Target, a bacterial ArsR-type helix-turn-helix protein: MNYEKLALILKALADSKRLKIVDILSCGTMCACDILEHFDFTQPTLSHHMKVLEKAGIVCVTKNGLWHYYALTETFVEEFNGSMQQLFSSESSCICHETSQCSPKGKTEANANG

Starting binder, an 85-residue minibinder: GRDERILRLVRELIEQVKIIKKNPKPENYRRFISIFEEAGRALGSDDPEKVFYELHDFLRKRGLKEEARELREASEVYVEYKKNQ

Predicted complex (target, then binder):
């Protein structure tokens, strides 16, 4: 697990406008001009958000003629989902790895009440 | 005012693209470039990419979606002209 890279990704996603951009791009590659139709800001502000997302490896940019086109990085969704699963399911057994139970089959009266 | 001048220039630019499509003579491209350069002066920029984005933002803010779409064709004409210089 690369915690430094994951933190960079989470910081880049911790903005409502950037989350909306990622949602829009889940439908496929889009021109900057089409993305802008979903927002009140202009191209320089979009460019800033895209630089943040690009530096985190979330989006890639290509230029066709004079226009910028953005897409989610092809491997990002699978790599990010895998990292999140590893973070939450990769329960640390380093303290109690012999007998500790983190599964629901564990039986304790305290767990039954809350 | 300034906004009326920019609106007129972008509409002239779009119309000039239609003329070029029917008759791609060098003088029609030179007229296109002349209109584009005047639009850039009105916007205070000589960067073609920035000019096209600013014209697009200008049209979008006014709800002129068809003209905003037609700017992509205008940018293709610009790129084609520069290839032939």
């Amino acid at each position: 697990m690369n915690y430094e890279k994951l933190a960079l990704i989470l910081k880049a996603l911790a903005d409502s406008k950037r989350l909306k951009i990622v949602d829009i791009l889940s439908c496929g590659t889009m021109c900057a001009c089409d993305i802008l139709e979903h927002f009140d800001f202009t191209q320089p502000t979009l460019s800033h958000h895209m630089k943040v997302l690009e530096k985190a490896g979330i989006v890639c940019v290509t230029k066709n003629g004079l226009w910028h086109y953005y897409a989610l990085t092809e491997t990002f969704v699978e790599e990010f989902n895998g990292s999140m699963q590893q973070l939450f399911s990769s329960e640390s057994s380093c303290i109690c790895h012999e007998t500790s139970q983190c599964s629901p089959k564990g039986k304790t009266e305290a767990n039954a009440n809350g | 005012g300034r906004d009326e001048r920019i609106l007129r220039l972008v509409r002239e630019l779009i119309e000039q693209v239609k003329i070029i499509k029917k008759n791609p003579k060098p003088e029609n491209y030179r007229r296109f470039i002349s209109i584009f350069e005047e639009a850039g002066r009105a916007l205070g920029s000589d960067d073609p990419e920035k000019v096209f984005y600013e014209l697009h933002d200008f049209l979008r803010k006014r709800g002129l979606k068809e003209e905003a779409r037609e700017l992509r064709e205008a940018s293709e004409v610009y790129v084609e002209y520069k290839k032939n210089q």

The site spans the target's Cys31 to Pro44, a stretch of helix and loop, and its Lys63 to His68, where a loop joins two strands. The binder meets it with helices 3 and 4. All structures and binding outcomes here are computed, and none has been measured.

## Design 1: positions 60 and 65

Arg60 to Pro with Lys65 to Glu is predicted to reduce binding sharply relative to the starting binder, the initial working design. The binder's Arg60, in helix 3, hydrogen-bonds to the target backbone at Leu36, Phe39 and Phe41, while Lys65 only grazes the target's Glu37. The variant cannot be placed reliably, but proline donates no hydrogen bonds and may disrupt the helix.

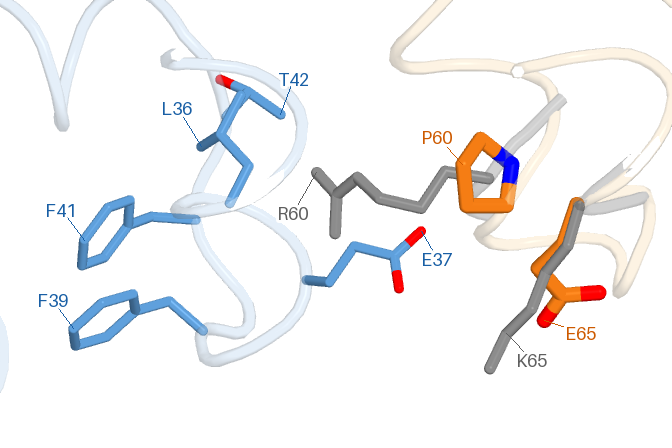
Arg60 to Pro and Lys65 to Glu, overlaid on the earlier pose, with old side chains gray, new ones orange and the target's Leu36, Glu37, Phe39 and Phe41 blue. Each close-up shows one of several predicted models, with close polar atoms joined by dashes; the discussion ignores those that don't recur across predictions.

## Design 2: positions 71 and 72

Leu71 to Gly with Arg72 to Ser is flagged by the prediction as probably much looser than the working design. In helix 4, Arg72 lies against the target's Cys31 and forms a salt bridge with Asp34; Leu71 just brushes Trp67. No dependable pose emerges. Serine cannot keep the charge pair, and glycine may loosen the helix.

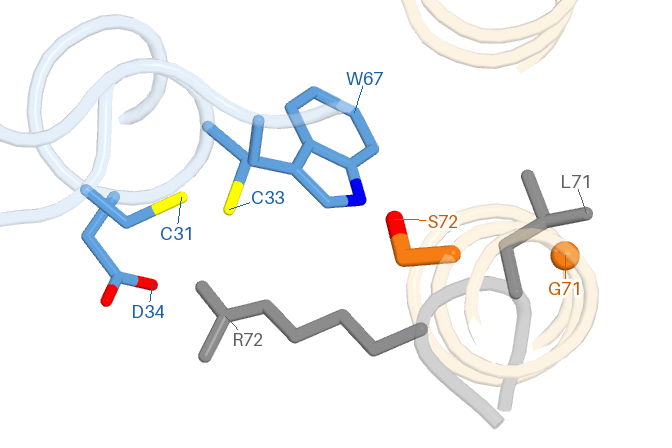
Leu71 to Gly and Arg72 to Ser near the target's Cys31, Asp34 and Trp67.

## Design 3: positions 49 and 65

In silico, Glu49 to Asp with Lys65 to Thr should lower affinity greatly. Glu49, in helix 3, pairs with the target's Lys63 and hydrogen-bonds to His68. Aspartate keeps the charge on a shorter arm, but the new pose is uncertain and the contacts do not explain so large a drop.

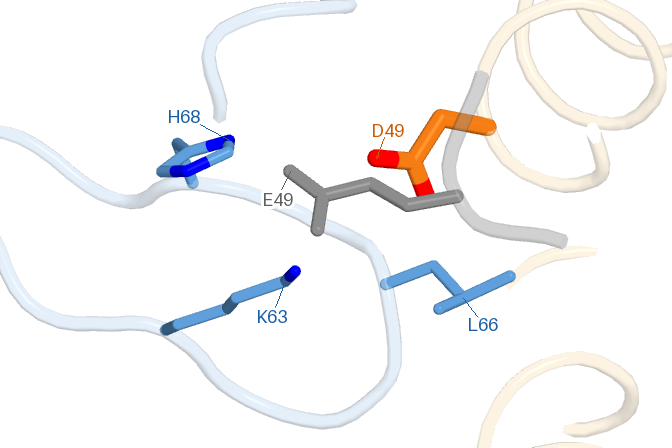
Glu49 to Asp near the target's Lys63 and His68.

## Design 4: positions 49 and 72

In the model, Glu49 to Ser with Arg72 to Asp may well bind less tightly than the working design. Neither residue can keep its salt bridge, to the target's Lys63 and Asp34 respectively. The pose is unresolved, though the new aspartate could be repelled by Asp34.

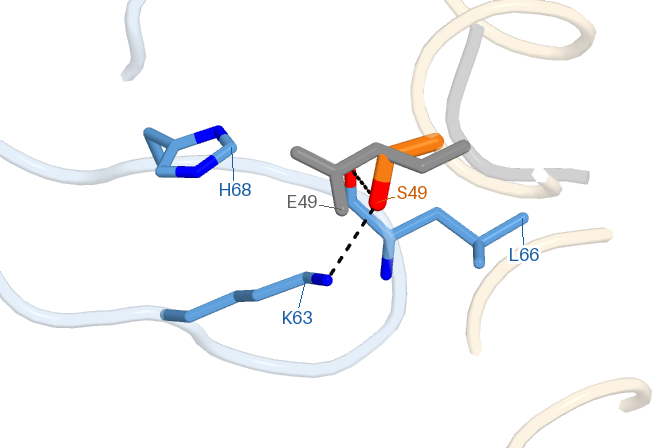
Glu49 to Ser near the target's Lys63, Leu66 and His68.

## Design 5: positions 53 and 72

With Tyr53 to Ile and Arg72 to Ser, computed affinity declines steeply. Tyr53, in helix 3, rests against the target's Ala32, Gln43 and Trp67 and hydrogen-bonds to both the backbone and side chain of His68. No trustworthy pose results. Isoleucine lacks the ring and hydroxyl, and serine again removes the charge at 72.

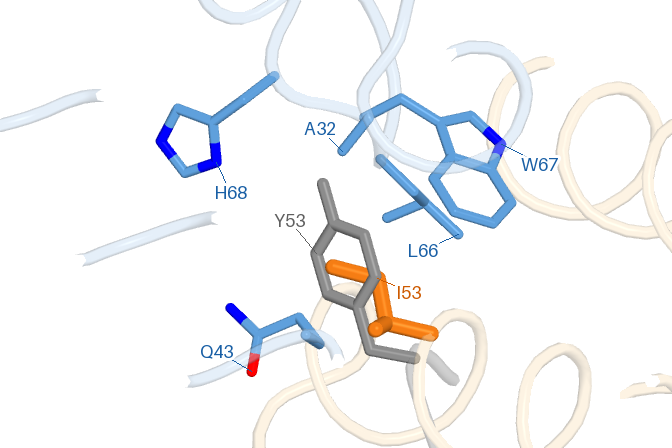
Tyr53 to Ile near the target's Ala32, Gln43, Trp67 and His68.

## Design 6: positions 53 and 60

Tyr53 to Phe with Arg60 to Ala performs worse than the working design in the prediction. Phenylalanine keeps the ring but has no hydroxyl for the target's His68, and alanine cannot reach the backbone that Arg60 holds. Either loss could matter, and the pose is too uncertain to say more.

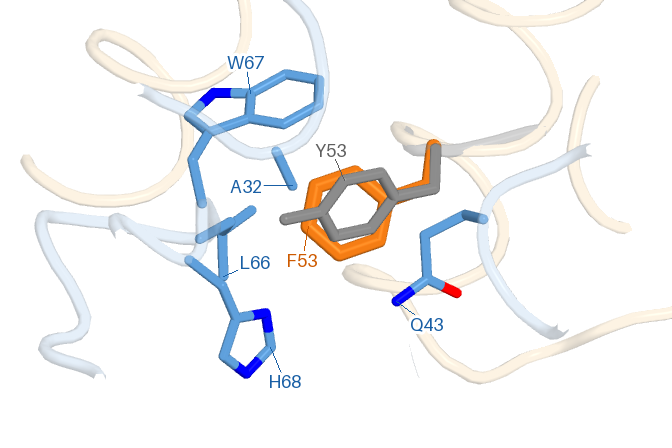
Tyr53 to Phe, overlaid on the earlier pose, near the target's Trp67 and His68.

## Design 7: positions 57 and 72

Asp57 to Gln with Arg72 to Glu is predicted to reduce binding. Asp57, in helix 3, sits against the target's Thr42. The variant has no settled pose, but reversing the charge that faces the target's Asp34 is a plausible cost.

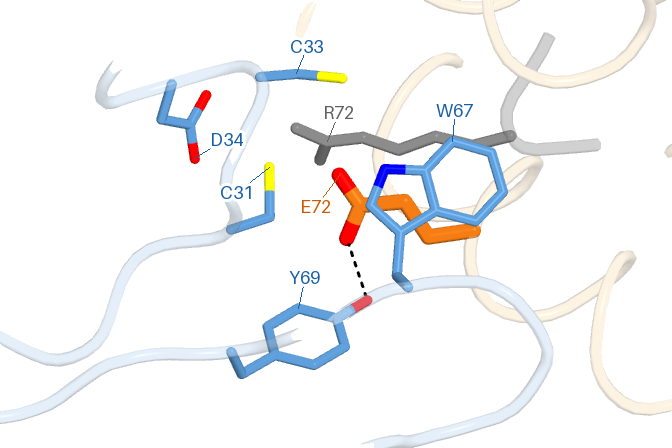
Arg72 to Glu near the target's Cys31, Cys33 and Asp34.

## Design 8: positions 53 and 72

The prediction flags Tyr53 to Phe with Arg72 to Gly as probably far looser than the working design. This removes the groups that bond to the target's His68 and Asp34, and no reliable pose is found. Glycine may also weaken helix 4.

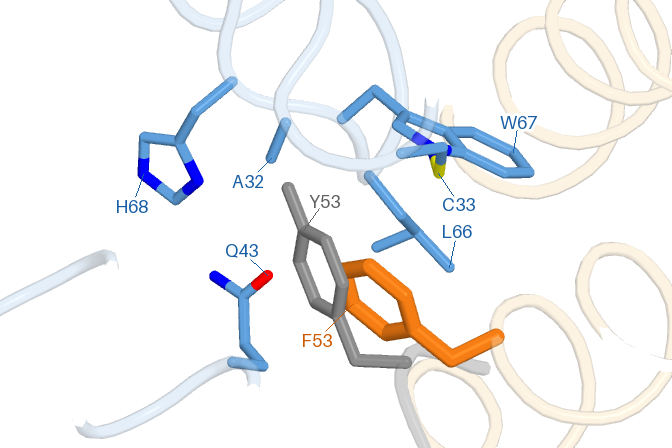
Tyr53 to Phe near the target's Ala32, Gln43, Trp67 and His68.

## Design 9: positions 49 and 75

In silico, Glu49 to Ser with Ser75 to Ala should raise affinity. Ser49 gives up the target's Lys63 and His68, instead touching Leu66 and hydrogen-bonding to its backbone. In helix 4, Ala75 stays against Trp67 but loses serine's hydrogen bond to it and the Leu66 contact. The binder's Pro48 gains Leu66, while its His56 leaves Trp67.

Small side chains may let the binder settle against this loop, though neither substitution can be credited alone. Since Ser49 also appears in design 4, Asp72 is the likelier problem there. This becomes the working design.

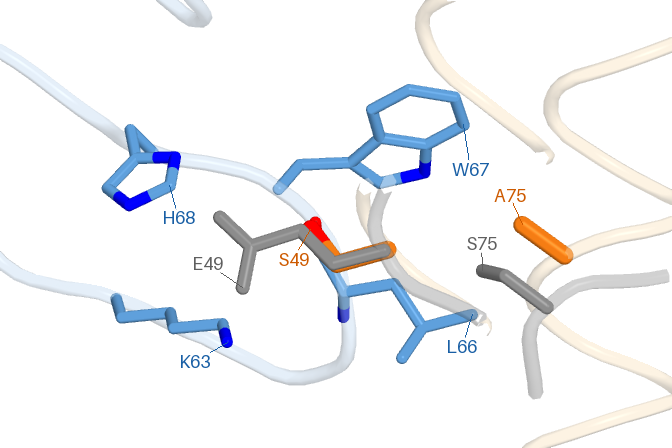
Glu49 to Ser and Ser75 to Ala near the target's Lys63, Leu66, Trp67 and His68.

## Design 10: positions 72 and 76

As modelled, Arg72 to Leu with Glu76 to Trp may well bind far less tightly than the working design. Arg72 now lies against the target's Cys33 and bridges to both Asp34 and Glu37, while Glu76 has no lasting contact. The new pose is unreliable, but two hydrophobic residues seem a poor match for this acidic patch.

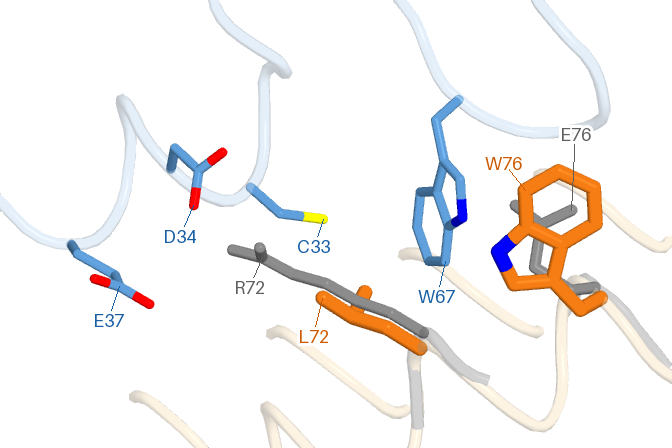
Arg72 to Leu and Glu76 to Trp, overlaid on the earlier pose, near the target's Asp34 and Glu37.

## Design 11: positions 57 and 72

With Asp57 to Glu and Arg72 to Ile, computed affinity falls sharply. In the working design, Asp57 touches the target's Thr42 and hydrogen-bonds to the Gln43 backbone. The variant's placement is uncertain. Glutamate may be too long for that bond, and isoleucine cannot form salt bridges.

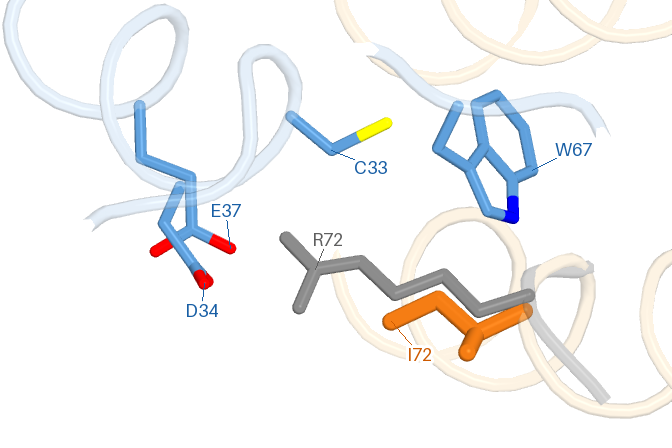
Arg72 to Ile, overlaid on the earlier pose, near the target's Cys33, Asp34 and Glu37.

## Design 12: positions 25 and 56

Lys25 to Ser with His56 to Phe performs better than the working design in the prediction. In helix 3, His56 touches only the target's Cys33, whereas Phe56 reaches Leu36 too. A nonpolar ring plausibly suits these nonpolar neighbours. Position 25, in a binder loop, makes no lasting contact either way, though an indirect effect is possible. The binder's Pro48 slips off Leu66. Both substitutions join the working design.

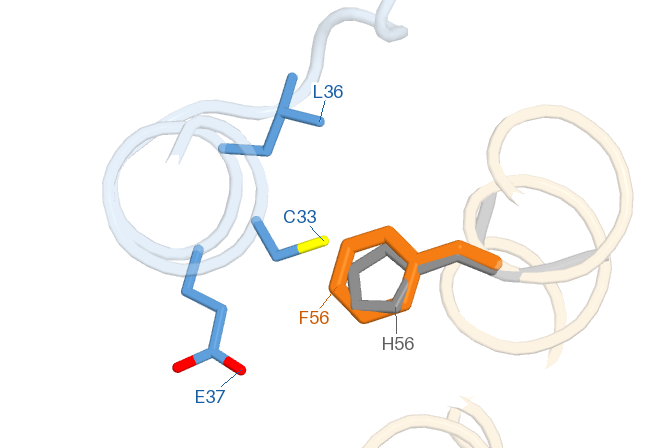
His56 to Phe near the target's Cys33 and Leu36.

## Design 13: positions 52 and 56

Phe52 to His with Phe56 to Met is predicted to reduce binding greatly. The binder's Phe52, in helix 3, covers the target's Leu66 and Trp67, and Phe56 covers Cys33 and Leu36. No clear pose emerges. Polar histidine and flexible methionine may fill these surfaces less well.

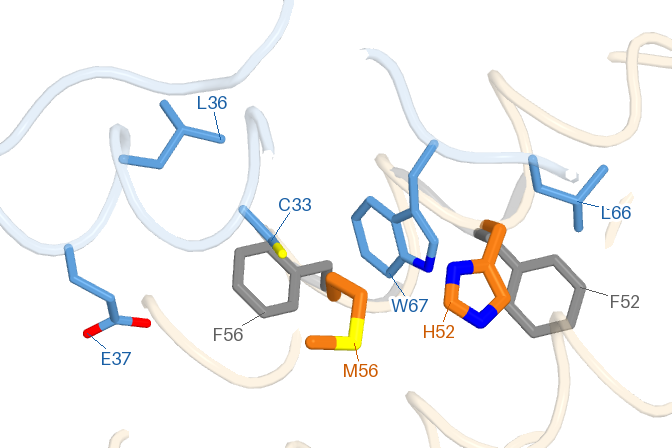
Phe52 to His and Phe56 to Met near the target's Cys33, Leu36, Leu66 and Trp67.

## Design 14: positions 48 and 57

Pro48 to Leu with Asp57 to Met is flagged by the model as probably much looser, and its pose is uncertain. Pro48 only skims the target's Leu66 but may help shape the start of helix 3. Methionine is a poor replacement for aspartate's hydrogen bond to the target's Gln43 backbone.

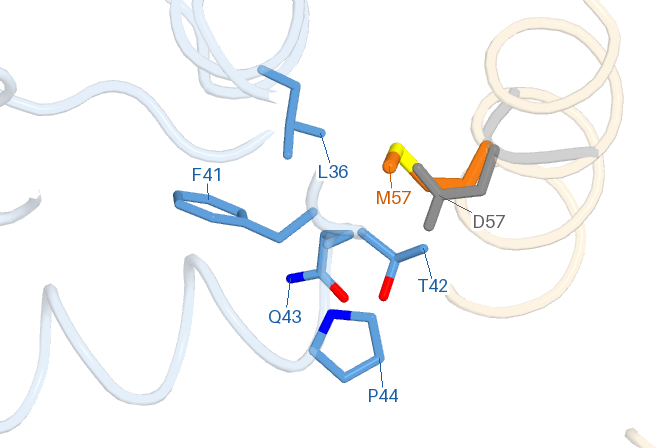
Asp57 to Met, overlaid on the earlier pose, near the target's Thr42 and Gln43.

## Design 15: positions 60 and 72

In silico, Arg60 to His with Arg72 to Asn should lower affinity substantially. One arginine holds the target backbone at Leu36, Phe39 and Phe41, and the other pairs with Asp34. There is no reliable pose, but both replacements are shorter and largely uncharged, so polarity alone seems insufficient.

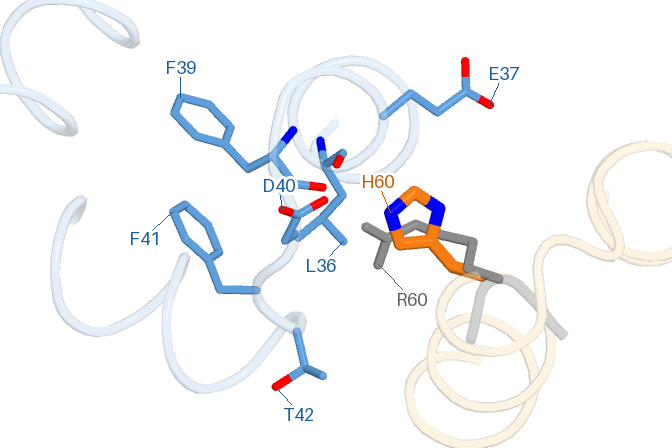
Arg60 to His, overlaid on the earlier pose, near the target's Leu36, Phe39 and Phe41.

## Design 16: positions 52 and 57

In the model, Phe52 to Val with Asp57 to Thr may well bind much less tightly. Val52 still touches the target's Leu66 and Trp67, with a smaller side chain, but Thr57 loses Thr42 and Gln43. The binder's Arg60 also drops its bond to the Phe41 backbone, while Pro48 regains Leu66. Asp57 may help hold this part of the interface together.

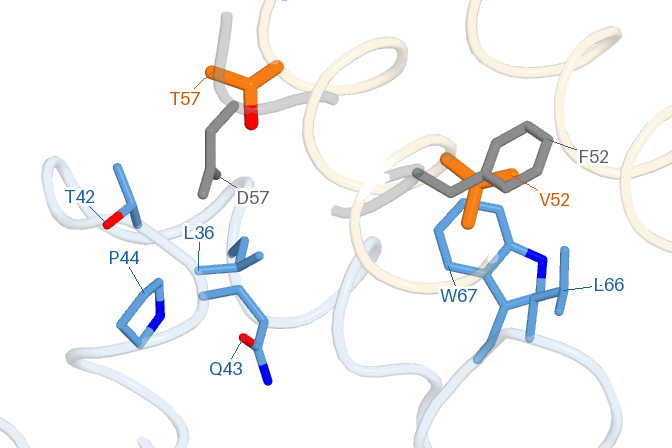
Phe52 to Val and Asp57 to Thr near the target's Thr42, Gln43, Leu66 and Trp67.

## Design 17: positions 57 and 60

With Asp57 to Tyr and Arg60 to Tyr, computed affinity declines steeply. Tyr57 lies against the target's Phe41 and Thr42 without bonding to Gln43. Tyr60 touches Glu37 and bonds to the backbone there and at Phe39, but loses Leu36 and Phe41. The binder's Arg72 also leaves Cys33. The rings apparently cannot make up for the original hydrogen-bond network.

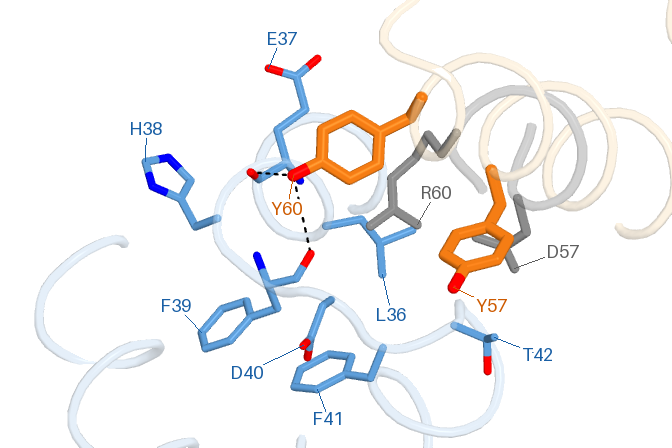
Asp57 to Tyr and Arg60 to Tyr near the target's Glu37, Phe39, Phe41 and Thr42.

## Design 18: positions 40 and 61

Gly40 to Lys with Lys61 to Leu performs better than the working design in the prediction. In helix 3, Lys61 scarcely reaches the target's Thr42, whereas Leu61 rests on the target's Asp40, and the neighbouring Arg60 regains contact with Glu37. The binder's position 40, in helix 2, has no lasting target contact either way. Added packing or a steadier helix 2 could explain the gain. Both substitutions are kept.

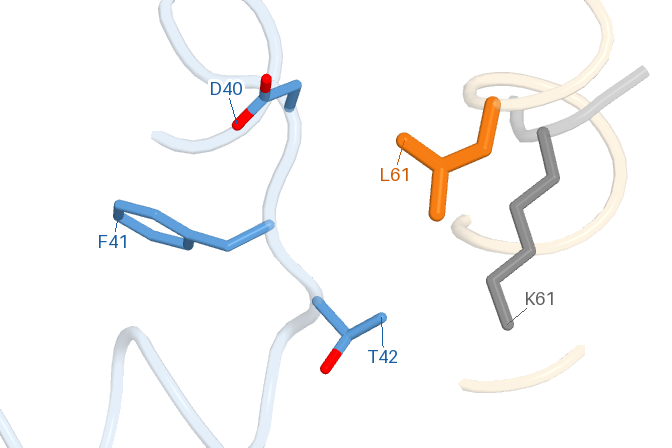
Lys61 to Leu near the target's Asp40, Phe41 and Thr42.

## The resulting binder

Design 18 is the best overall, with a confidently modelled interface and far better predicted binding than the start. It carries Ser25, Lys40, Ser49, Phe56, Leu61 and Ala75.

Final sequence: GRDERILRLVRELIEQVKIIKKNPSPENYRRFISIFEEAKRALGSDDPSKVFYELFDFLRLRGLKEEARELREAAEVYVEYKKNQ

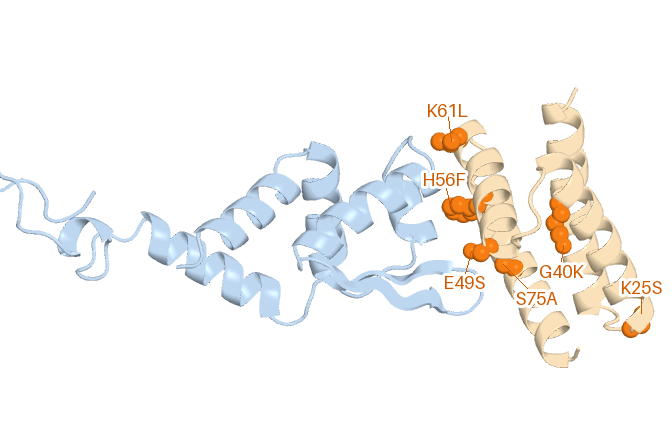
The final complex, with the target pale blue, the binder pale orange and side chains that differ from the start as orange spheres.

## What the target wants

Substitutions come in pairs throughout, so single-position preferences are inferences. The predictions favor arginine at binder position 60, donating hydrogen bonds to the target backbone from Leu36 to Phe41, and at 72, facing the acidic Asp34. They favor Asp57 against the target's Thr42 and Gln43, and Tyr53, with its ring on Trp67 and its hydroxyl available to His68.

Phenylalanines at 52 and 56 suit the target's nonpolar patches, Leu66 with Trp67 and Cys33 with Leu36. The binder's Tyr78 and Val79 also cover Leu66 but are untested. Small Ser49 and Ala75 are favored together beside that loop, where a salt bridge to Lys63 appears dispensable, and Leu61 adds contact at the edge.

The predictions argue against replacing either arginine or Asp57, dropping Tyr53's hydroxyl, trading away the phenylalanines, or putting glycine or proline in the middle of the binding helices.